The starting design is an 82-residue helical minibinder that lays its first two helices against Stage 0 sporulation protein A homolog, from Bacillota. All structures and binding outcomes here are computed predictions, and none has been measured experimentally.

Target sequence: MLNIVICEDEIEQQEILKDYLEQILNEINSKYEILIFNSGEELFKNYPDNIDIFLLDIQMDGLNGMEVARKIRQIDKKEVEIIFTTSLIEYIQEGYEVRAYRYLLKPIKLEDLKKHIISCIEELNKNKESYIAVNEKNNTCKVKISEITYIEIQKREMTIHTINEDYTINSSMSKLENELSKYNFYRCHKSFMVNIDFIKNIKQYIAILDNKEEVPISRYRFKETKSRFLSSLGRIL

Starting design: GREELERRLIEAFLELAEILYGEAAQYFFSIAYILRRNPDLDLEEAVSRLEEAAEAARAGDKERARRLGKEYLAKLRAKYGQ

In silico complex, binder last:
């Protein structure tokens, strides 16, 4: 379910945005709910739960869109995606001050909105909590992928290390590589797979994790491990 | 724009990782870690400092690149409480 808020004081613009969103979301078979607010004051009086995407008009009477975005960042514990709409190019330069996702110039074009909405959905799917199912001593457990720091195998015994507890399972590195292939994991050694997101530093042939644990990196994999660690900035910035 | 600055930053890090090793490289890995965890960073400063360091390394002045990394890391640690 994709929850989208439009905050726009002009009814014709509200209707255009809603119509465009419905066309885009129906085309991609996405389930959605669209809520419309006429002002920032109205929005904050009854702030909705679980919002994924805001479409905010910068040029509103009362609280302008930039002020609305600043307040959203203060009160919403979820990191929501914000798309500003504006007639003025100069507001685009100020948007990095607020963690704004994109800017749209009025008059809004359907294809431009579509590109931004699809990009937002891709980012939301990357941040969505996901689990893998593992069997530990005949018990099926769900392990949060975001909590996995690294995976190792020694003498047929596989250990999934997490920030909380470790899981000892019967599986193969190839199976887990496939299940984790769309997440930021890398098989840095024949016996180890590291979550790049938990790397704090890299020494020669060793990845140092946030929790100070050390994960070996094979000589063959060392350059690629460094490259993946440094390139991961693009996933966050 | 912001996307161009981000691309330049990553390119500078990758170039530094190709040229530098040991303690000098570790300064830049630590910088990358801090920047990744602090999205309110001054991106223009980060790009400027990393490109200067990459230029020094490319020119063979690895000592200058090391000093630039050490200096910027110290500034980031003071700013973000590391």
């Amino acid at each position: 379910m994709l929850n989208i808020v439009i905050c726009e004081d002009e009814i014709e613009q509200q209707e255009i945005l809603k119509d465009y969103l419905e066309q885009i979301l129906n085309e991609i078979n996405s389930k959605y709910e669209i809520l419309i607010f006429n002002s920032g004051e109205e929005l904050f009086k009854n702030y909705p739960d679980n919002i994924d995407i805001f479409l905010l008009d910068i040029q509103m009477d009362g609280l302008n869109g930039m002020e609305v975005a600043r307040k959203i960042r203060q009160i919403d514990k979820k990191e929501v995606e914000i798309i500003f709409t504006t007639s003025l190019i100069e507001y685009i330069q100020e948007g990095y001050e607020v963690r704004a996702y994109r800017y749209l110039l009025k008059p809004i074009k359907l294809e431009d909105l579509k590109k931004h909405i699809i990009s937002c959905i891709e980012e939301l799917n990357k941040n969505k909590e996901s689990y893998i199912a593992v069997n530990e001593k005949n018990n099926t457990c769900k392990v949060k992928i975001s909590e996995i720091t690294y995976i190792e195998i020694q003498k047929r015994e596989m250990t999934i290390h997490t920030i909380n507890e470790d899981y000892t399972i019967n599986s193969s590195m190839s199976k887990l590589e496939n299940e984790l292939s769309k997440y930021n994991f890398y098989r840095c050694h024949k016996s180890f797979m590291v979550n790049i997101d938990f790397i704090k530093n890299i020494k020669q042939y060793i990845a140092i994790l946030d929790n100070k644990e050390e994960v070996p990196i094979s000589r063959y994999r060392f350059k690629e491990t460094k490259s993946r660690f440094l390139s991961s900035l693009g996933r966050i910035l | 724009g912001r996307e161009e600055l981000e691309r330049r930053l990553i390119e500078a890090f990758l170039e530094l990782a190709e040229i530098l090793y040991g303690e000098a490289a570790q300064y830049f890995f630590s910088i990358a870690y801090i920047l990744r965890r602090n999205p309110d960073l001054d991106l223009e400063e980060a790009v400027s400092r990393l490109e200067e360091a990459a230029e020094a390394a490319r020119a063979g002045d690895k000592e200058r690149a090391r000093r630039l990394g050490k200096e910027y890391l110290a500034k980031l640690r003071a700013k973000y409480g590391q």

Binder helix 1 covers a nonpolar stretch of the target formed by L230, L233 and L237. Helix 2 sets F29 among the target's I202, F229 and L230, and makes polar contacts with its N201 and D210. Throughout, residues numbered above 82 are the target's, and the rest are the binder's.

The first mutant is L9->I + Q26->Y. L9 grazes L237, while Q26 lies against N201 and shares a backbone hydrogen bond with it. The mutant comes out far behind the start in the prediction, with no reliable placement on the target. Tyrosine may crowd the strand around N201, or the β-branched isoleucine may strain helix 1.

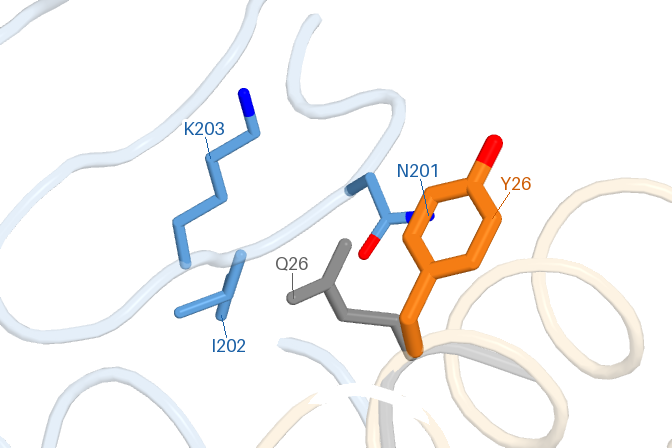
Q26->Y overlaid on the starting pose near target N201, I202 and K203, with the old side chain gray, the new one orange and target residues blue. In every panel, a dashed line is a polar contact in that particular model; the description keeps to bonds found in a majority of the models.

E6->I + Q26->N + Y33->E alters the contacts of E6 with L237 and Q26 with N201, and replaces a ring that rests on I199 and K200 and hydrogen-bonds to D210. It is predicted to destabilize the complex severely. No dependable pose emerges, and one plausible cause is repulsion between E33 and the target's D210.

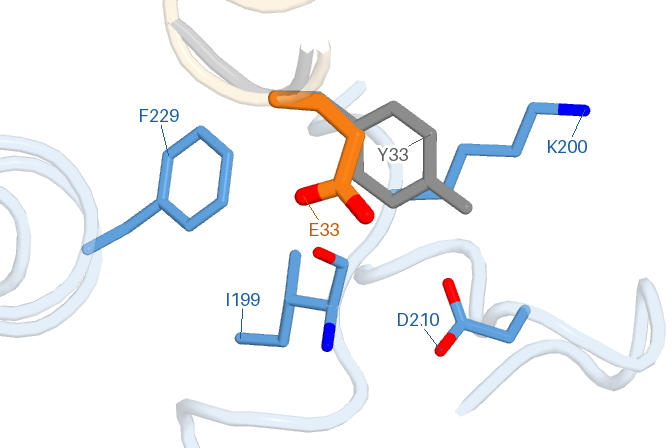
Y33->E overlaid on the starting pose, with target I199, K200, D210 and F229.

The same contacts are at stake in E6->M + Q26->Y + Y33->Q. By the model, this mutant is far less likely to bind, and its interface is unresolved. Glutamine is neutral, so losing the tyrosine ring may matter apart from charge, although the other mutations could also be responsible.

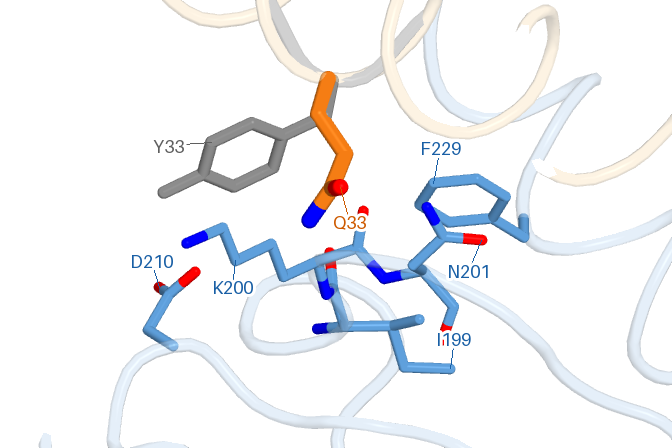
Y33->Q overlaid on the starting pose, near target I199, K200 and D210.

E18->D + G22->D + R36->K shortens the salt-bridge partner of K223 and replaces a loop glycine with no steady target contact. It also swaps an arginine that hydrogen-bonds to S232 and the I199 backbone while lying along F229, L233 and I236. Predicted binding diminishes sharply, leaving no trustworthy contacts. Glycine may allow a loop conformation that aspartate adopts poorly.

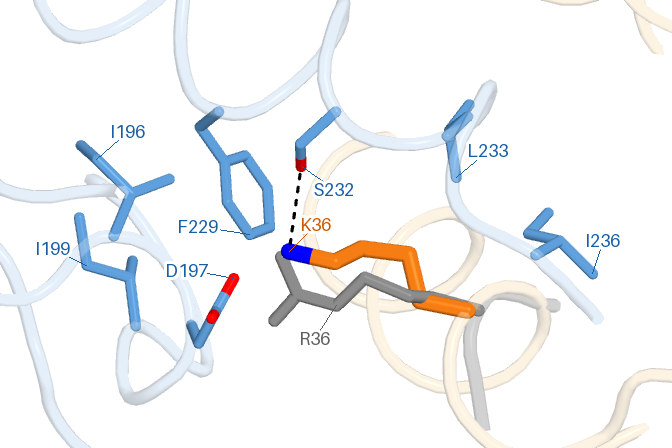
R36->K among target I199, F229, S232, L233 and I236.

In E18->D + F29->V, the mutation opposite K223 accompanies replacement of the ring that touches N201, I202, K226, F229 and L230. The pair falls far behind in the prediction and finds no definite pose. Valine is probably too small to fill this pocket.

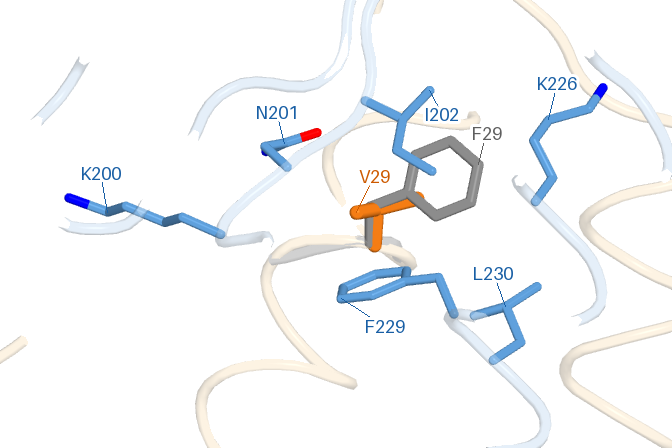
F29->V overlaid on the starting pose, among target I202, K226, F229 and L230.

E6->K + E18->D + F29->I changes the residues facing L237, K223 and that same pocket. The model again finds binding much less likely and cannot place the binder reliably. Isoleucine is hydrophobic, but it may lack the reach and flat face of phenylalanine.

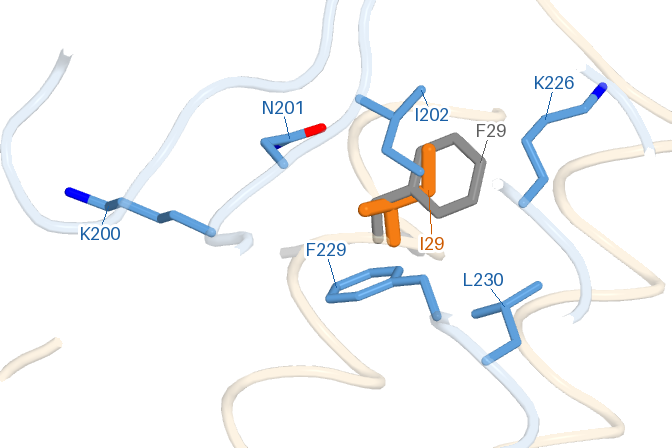
F29->I overlaid on the starting pose, among target I202, K226, F229 and L230.

E18->D + R36->K + L41->F revisits the K223 salt bridge and the arginine beside S232, and enlarges a loop leucine that only brushes L237. This mutant is predicted to boost binding and becomes the running best, with all three mutations carried forward. F41 now rests against L237, while D18 scarcely reaches K223. K36 hydrogen-bonds to S232 and the F229 backbone, and still lies along F229, L233 and I236.

Better burial of L237 plausibly explains the gain, though no mutation is tested alone. Since D18 and K36 are tolerated here, suspicion for the earlier losses shifts toward G22->D and the F29 substitutions.

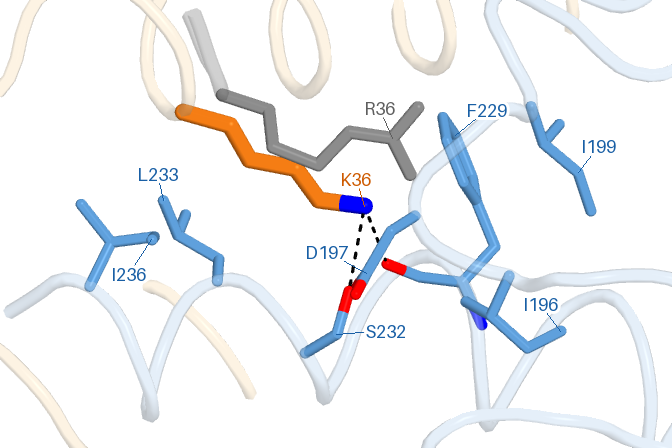
R36->K beside target F229, S232, L233 and I236.

On this new background, F13->V + L35->M + F41->Q replaces the ring covering L230 and L233, a leucine at the edge of L233, and the ring on L237. The modelled complex is greatly destabilized and has no settled geometry. Removing both rings probably leaves the target's leucines poorly covered.

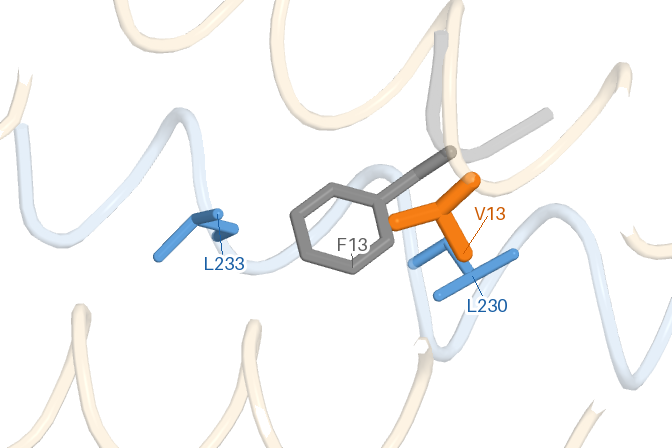
F13->V overlaid on the running best's pose, with target L230 and L233.

E6->F + F13->Y + L14->H acts along helix 1, where E6 meets L237, F13 meets L230 and L233, and L14 meets S227 and L230. The prediction puts it far behind the running best. Its contacts are uncertain, but burying a hydroxyl and an imidazole against leucines is likely to be costly.

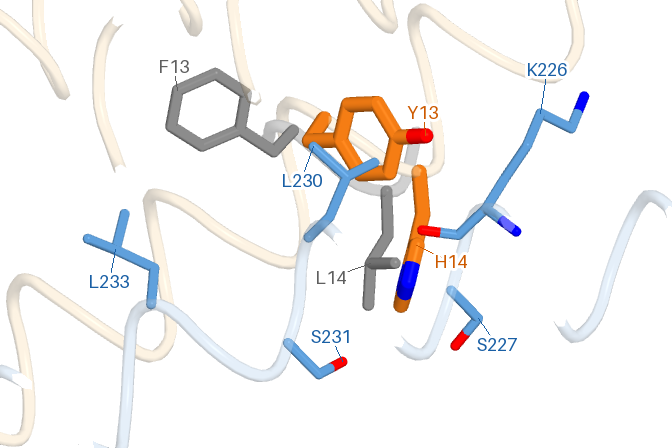
L14->H + F13->Y overlaid on the running best's pose, near target S227, L230 and L233.

In E3->Y + L35->N, the original glutamate has no steady partner on the target and the leucine touches L233 only lightly. Binding is predicted to diminish greatly, with no clear docking position. Those sparse contacts do not explain the loss, though asparagine may weaken helix 2 or the binder's own packing.

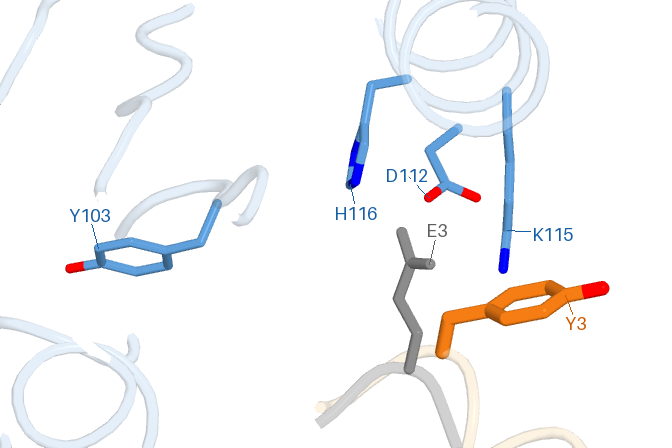
E3->Y overlaid on the running best's pose, with target Y103, D112, K115 and H116.

E3->L + I10->W + R37->T changes that same glutamate, an isoleucine that skims S231 and G234, and the arginine paired with D210. This mutant is much less likely to bind, according to the model, which gives it no firm pose. Tryptophan may be too bulky so near the target helix, and threonine cannot form the salt bridge.

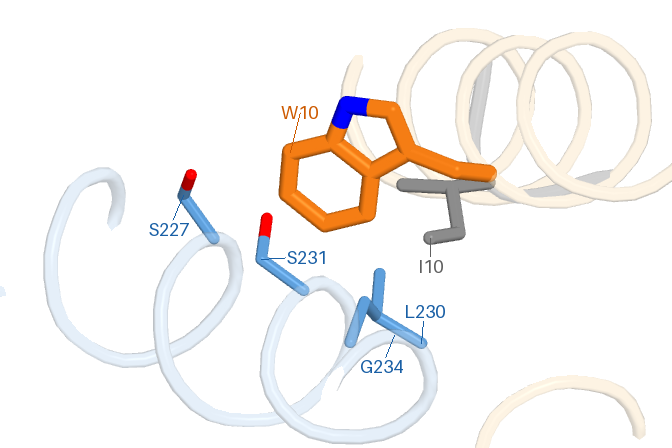
I10->W overlaid on the running best's pose, with target S227, L230, S231 and G234.

E6->D + D18->F + L43->M involves one residue resting on L237, one just reaching K223, and a helix 3 leucine without a steady target contact. The combination strongly destabilizes the predicted complex, and no reliable contacts remain to show why. Aspartate's low helix propensity or a nonpolar ring beside K223 could contribute.

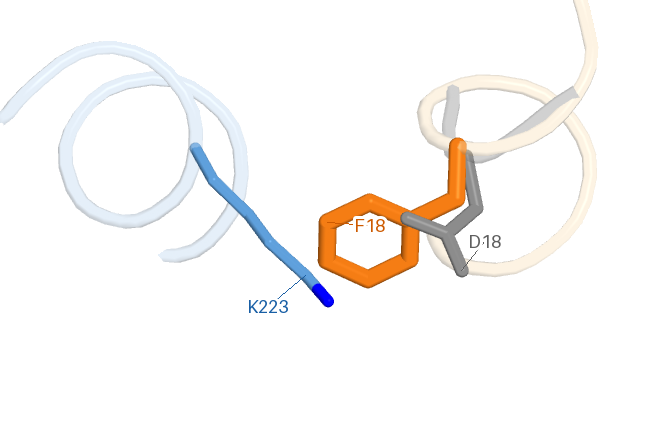
D18->F overlaid on the running best's pose, with target K223.

F13->I + Q26->K alters the ring on L230 and L233 together with the glutamine on N201. It lands far behind in the prediction, without a defined interface. Isoleucine may cover the leucines less fully, and lysine may be repelled by the target's nearby K203.

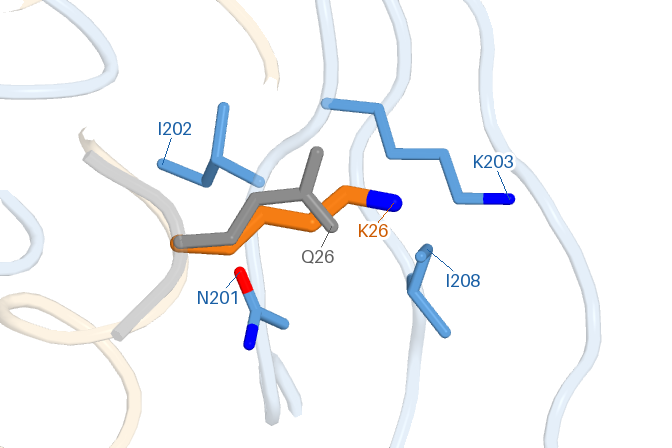
Q26->K overlaid on the running best's pose, with target N201, I202, K203 and I208.

A17->Q + F29->V + Y33->Q enlarges an alanine that has a backbone hydrogen bond with K226, and replaces both the pocket phenylalanine and the tyrosine on K200 and D210. Computed binding drops steeply, and the pose becomes uncertain. Losing both helix 2 rings is a likely cause, consistent with earlier mutants at these positions.

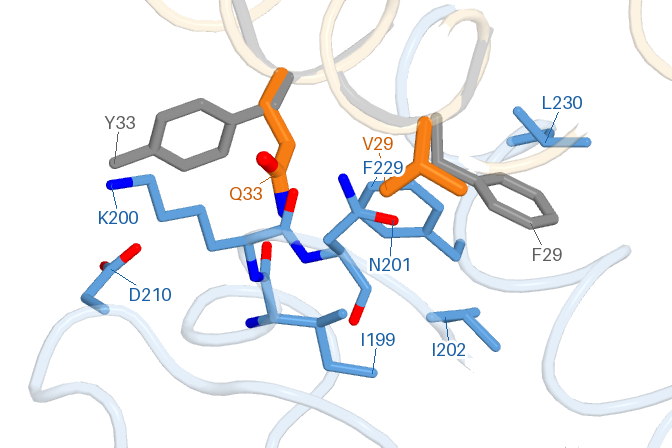
F29->V + Y33->Q overlaid on the running best's pose, near target K200, I202, D210, F229 and L230.

E6->A + R37->K trims the glutamate on L237 and exchanges the cation paired with D210. The pair is predicted to stabilize the complex, and both mutations join the running best. A6 still touches L237 and K37 keeps the salt bridge, so the contacts alone do not explain the gain. Alanine may help by favoring the helix and removing a charge beside a leucine.

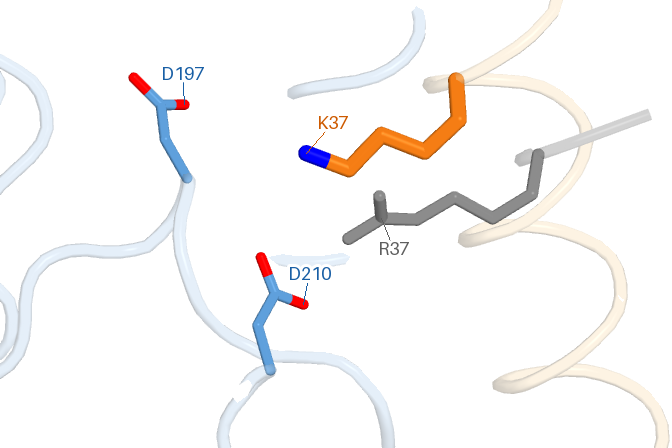
R37->K with target D197 and D210.

R2->E + F13->W reverses a charge at the fringe of L237 and enlarges the ring on L230 and L233. By the model, binding becomes far less likely, with no convincing placement. The indole may overfill its space, although the charge reversal could also matter.

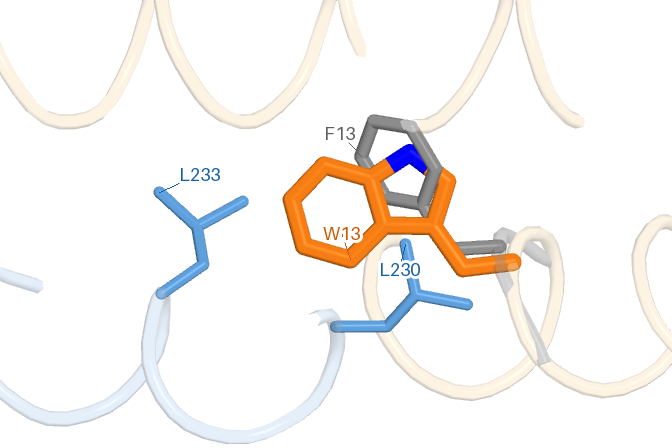
F13->W overlaid on the running best's pose, with target L230 and L233.

The best design overall carries E6->A + E18->D + R36->K + R37->K + L41->F. It comes out far ahead of the start in the prediction, and its interface is modelled with confidence.

Final design: GREELARRLIEAFLELADILYGEAAQYFFSIAYILKKNPDFDLEEAVSRLEEAAEAARAGDKERARRLGKEYLAKLRAKYGQ

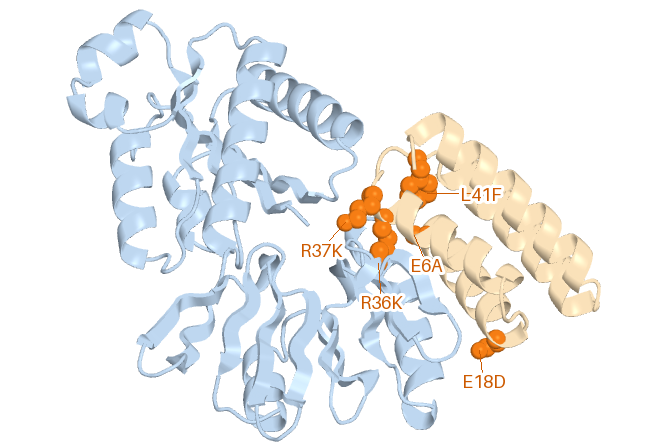
The final complex, with the target pale blue, the binder pale orange and side chains that differ from the start as orange spheres.

The predictions favor a binder that covers the target's L230, L233 and L237 with well-fitted nonpolar side chains, here A6, L9, F13, L14, L35 and F41. On helix 2, they favor phenylalanine at 29 for the pocket by I202 and F229, and tyrosine at 33 for K200 and D210. Q26 and S30 supply hydrogen bonds to N201. Positions 36 and 37 suit long cationic side chains, lysines in the best design, which reach S232 and D210. A salt bridge to K223 appears dispensable.

The predictions disfavor replacing F13 with a smaller, larger or more polar residue, removing the rings at 29 and 33, and substituting Q26. Polar residues at 14 or 35, a bulky one at 10 and aspartate in place of G22 also appear only in mutants that fall far behind. Because every mutant combines several mutations, each of these preferences remains an inference.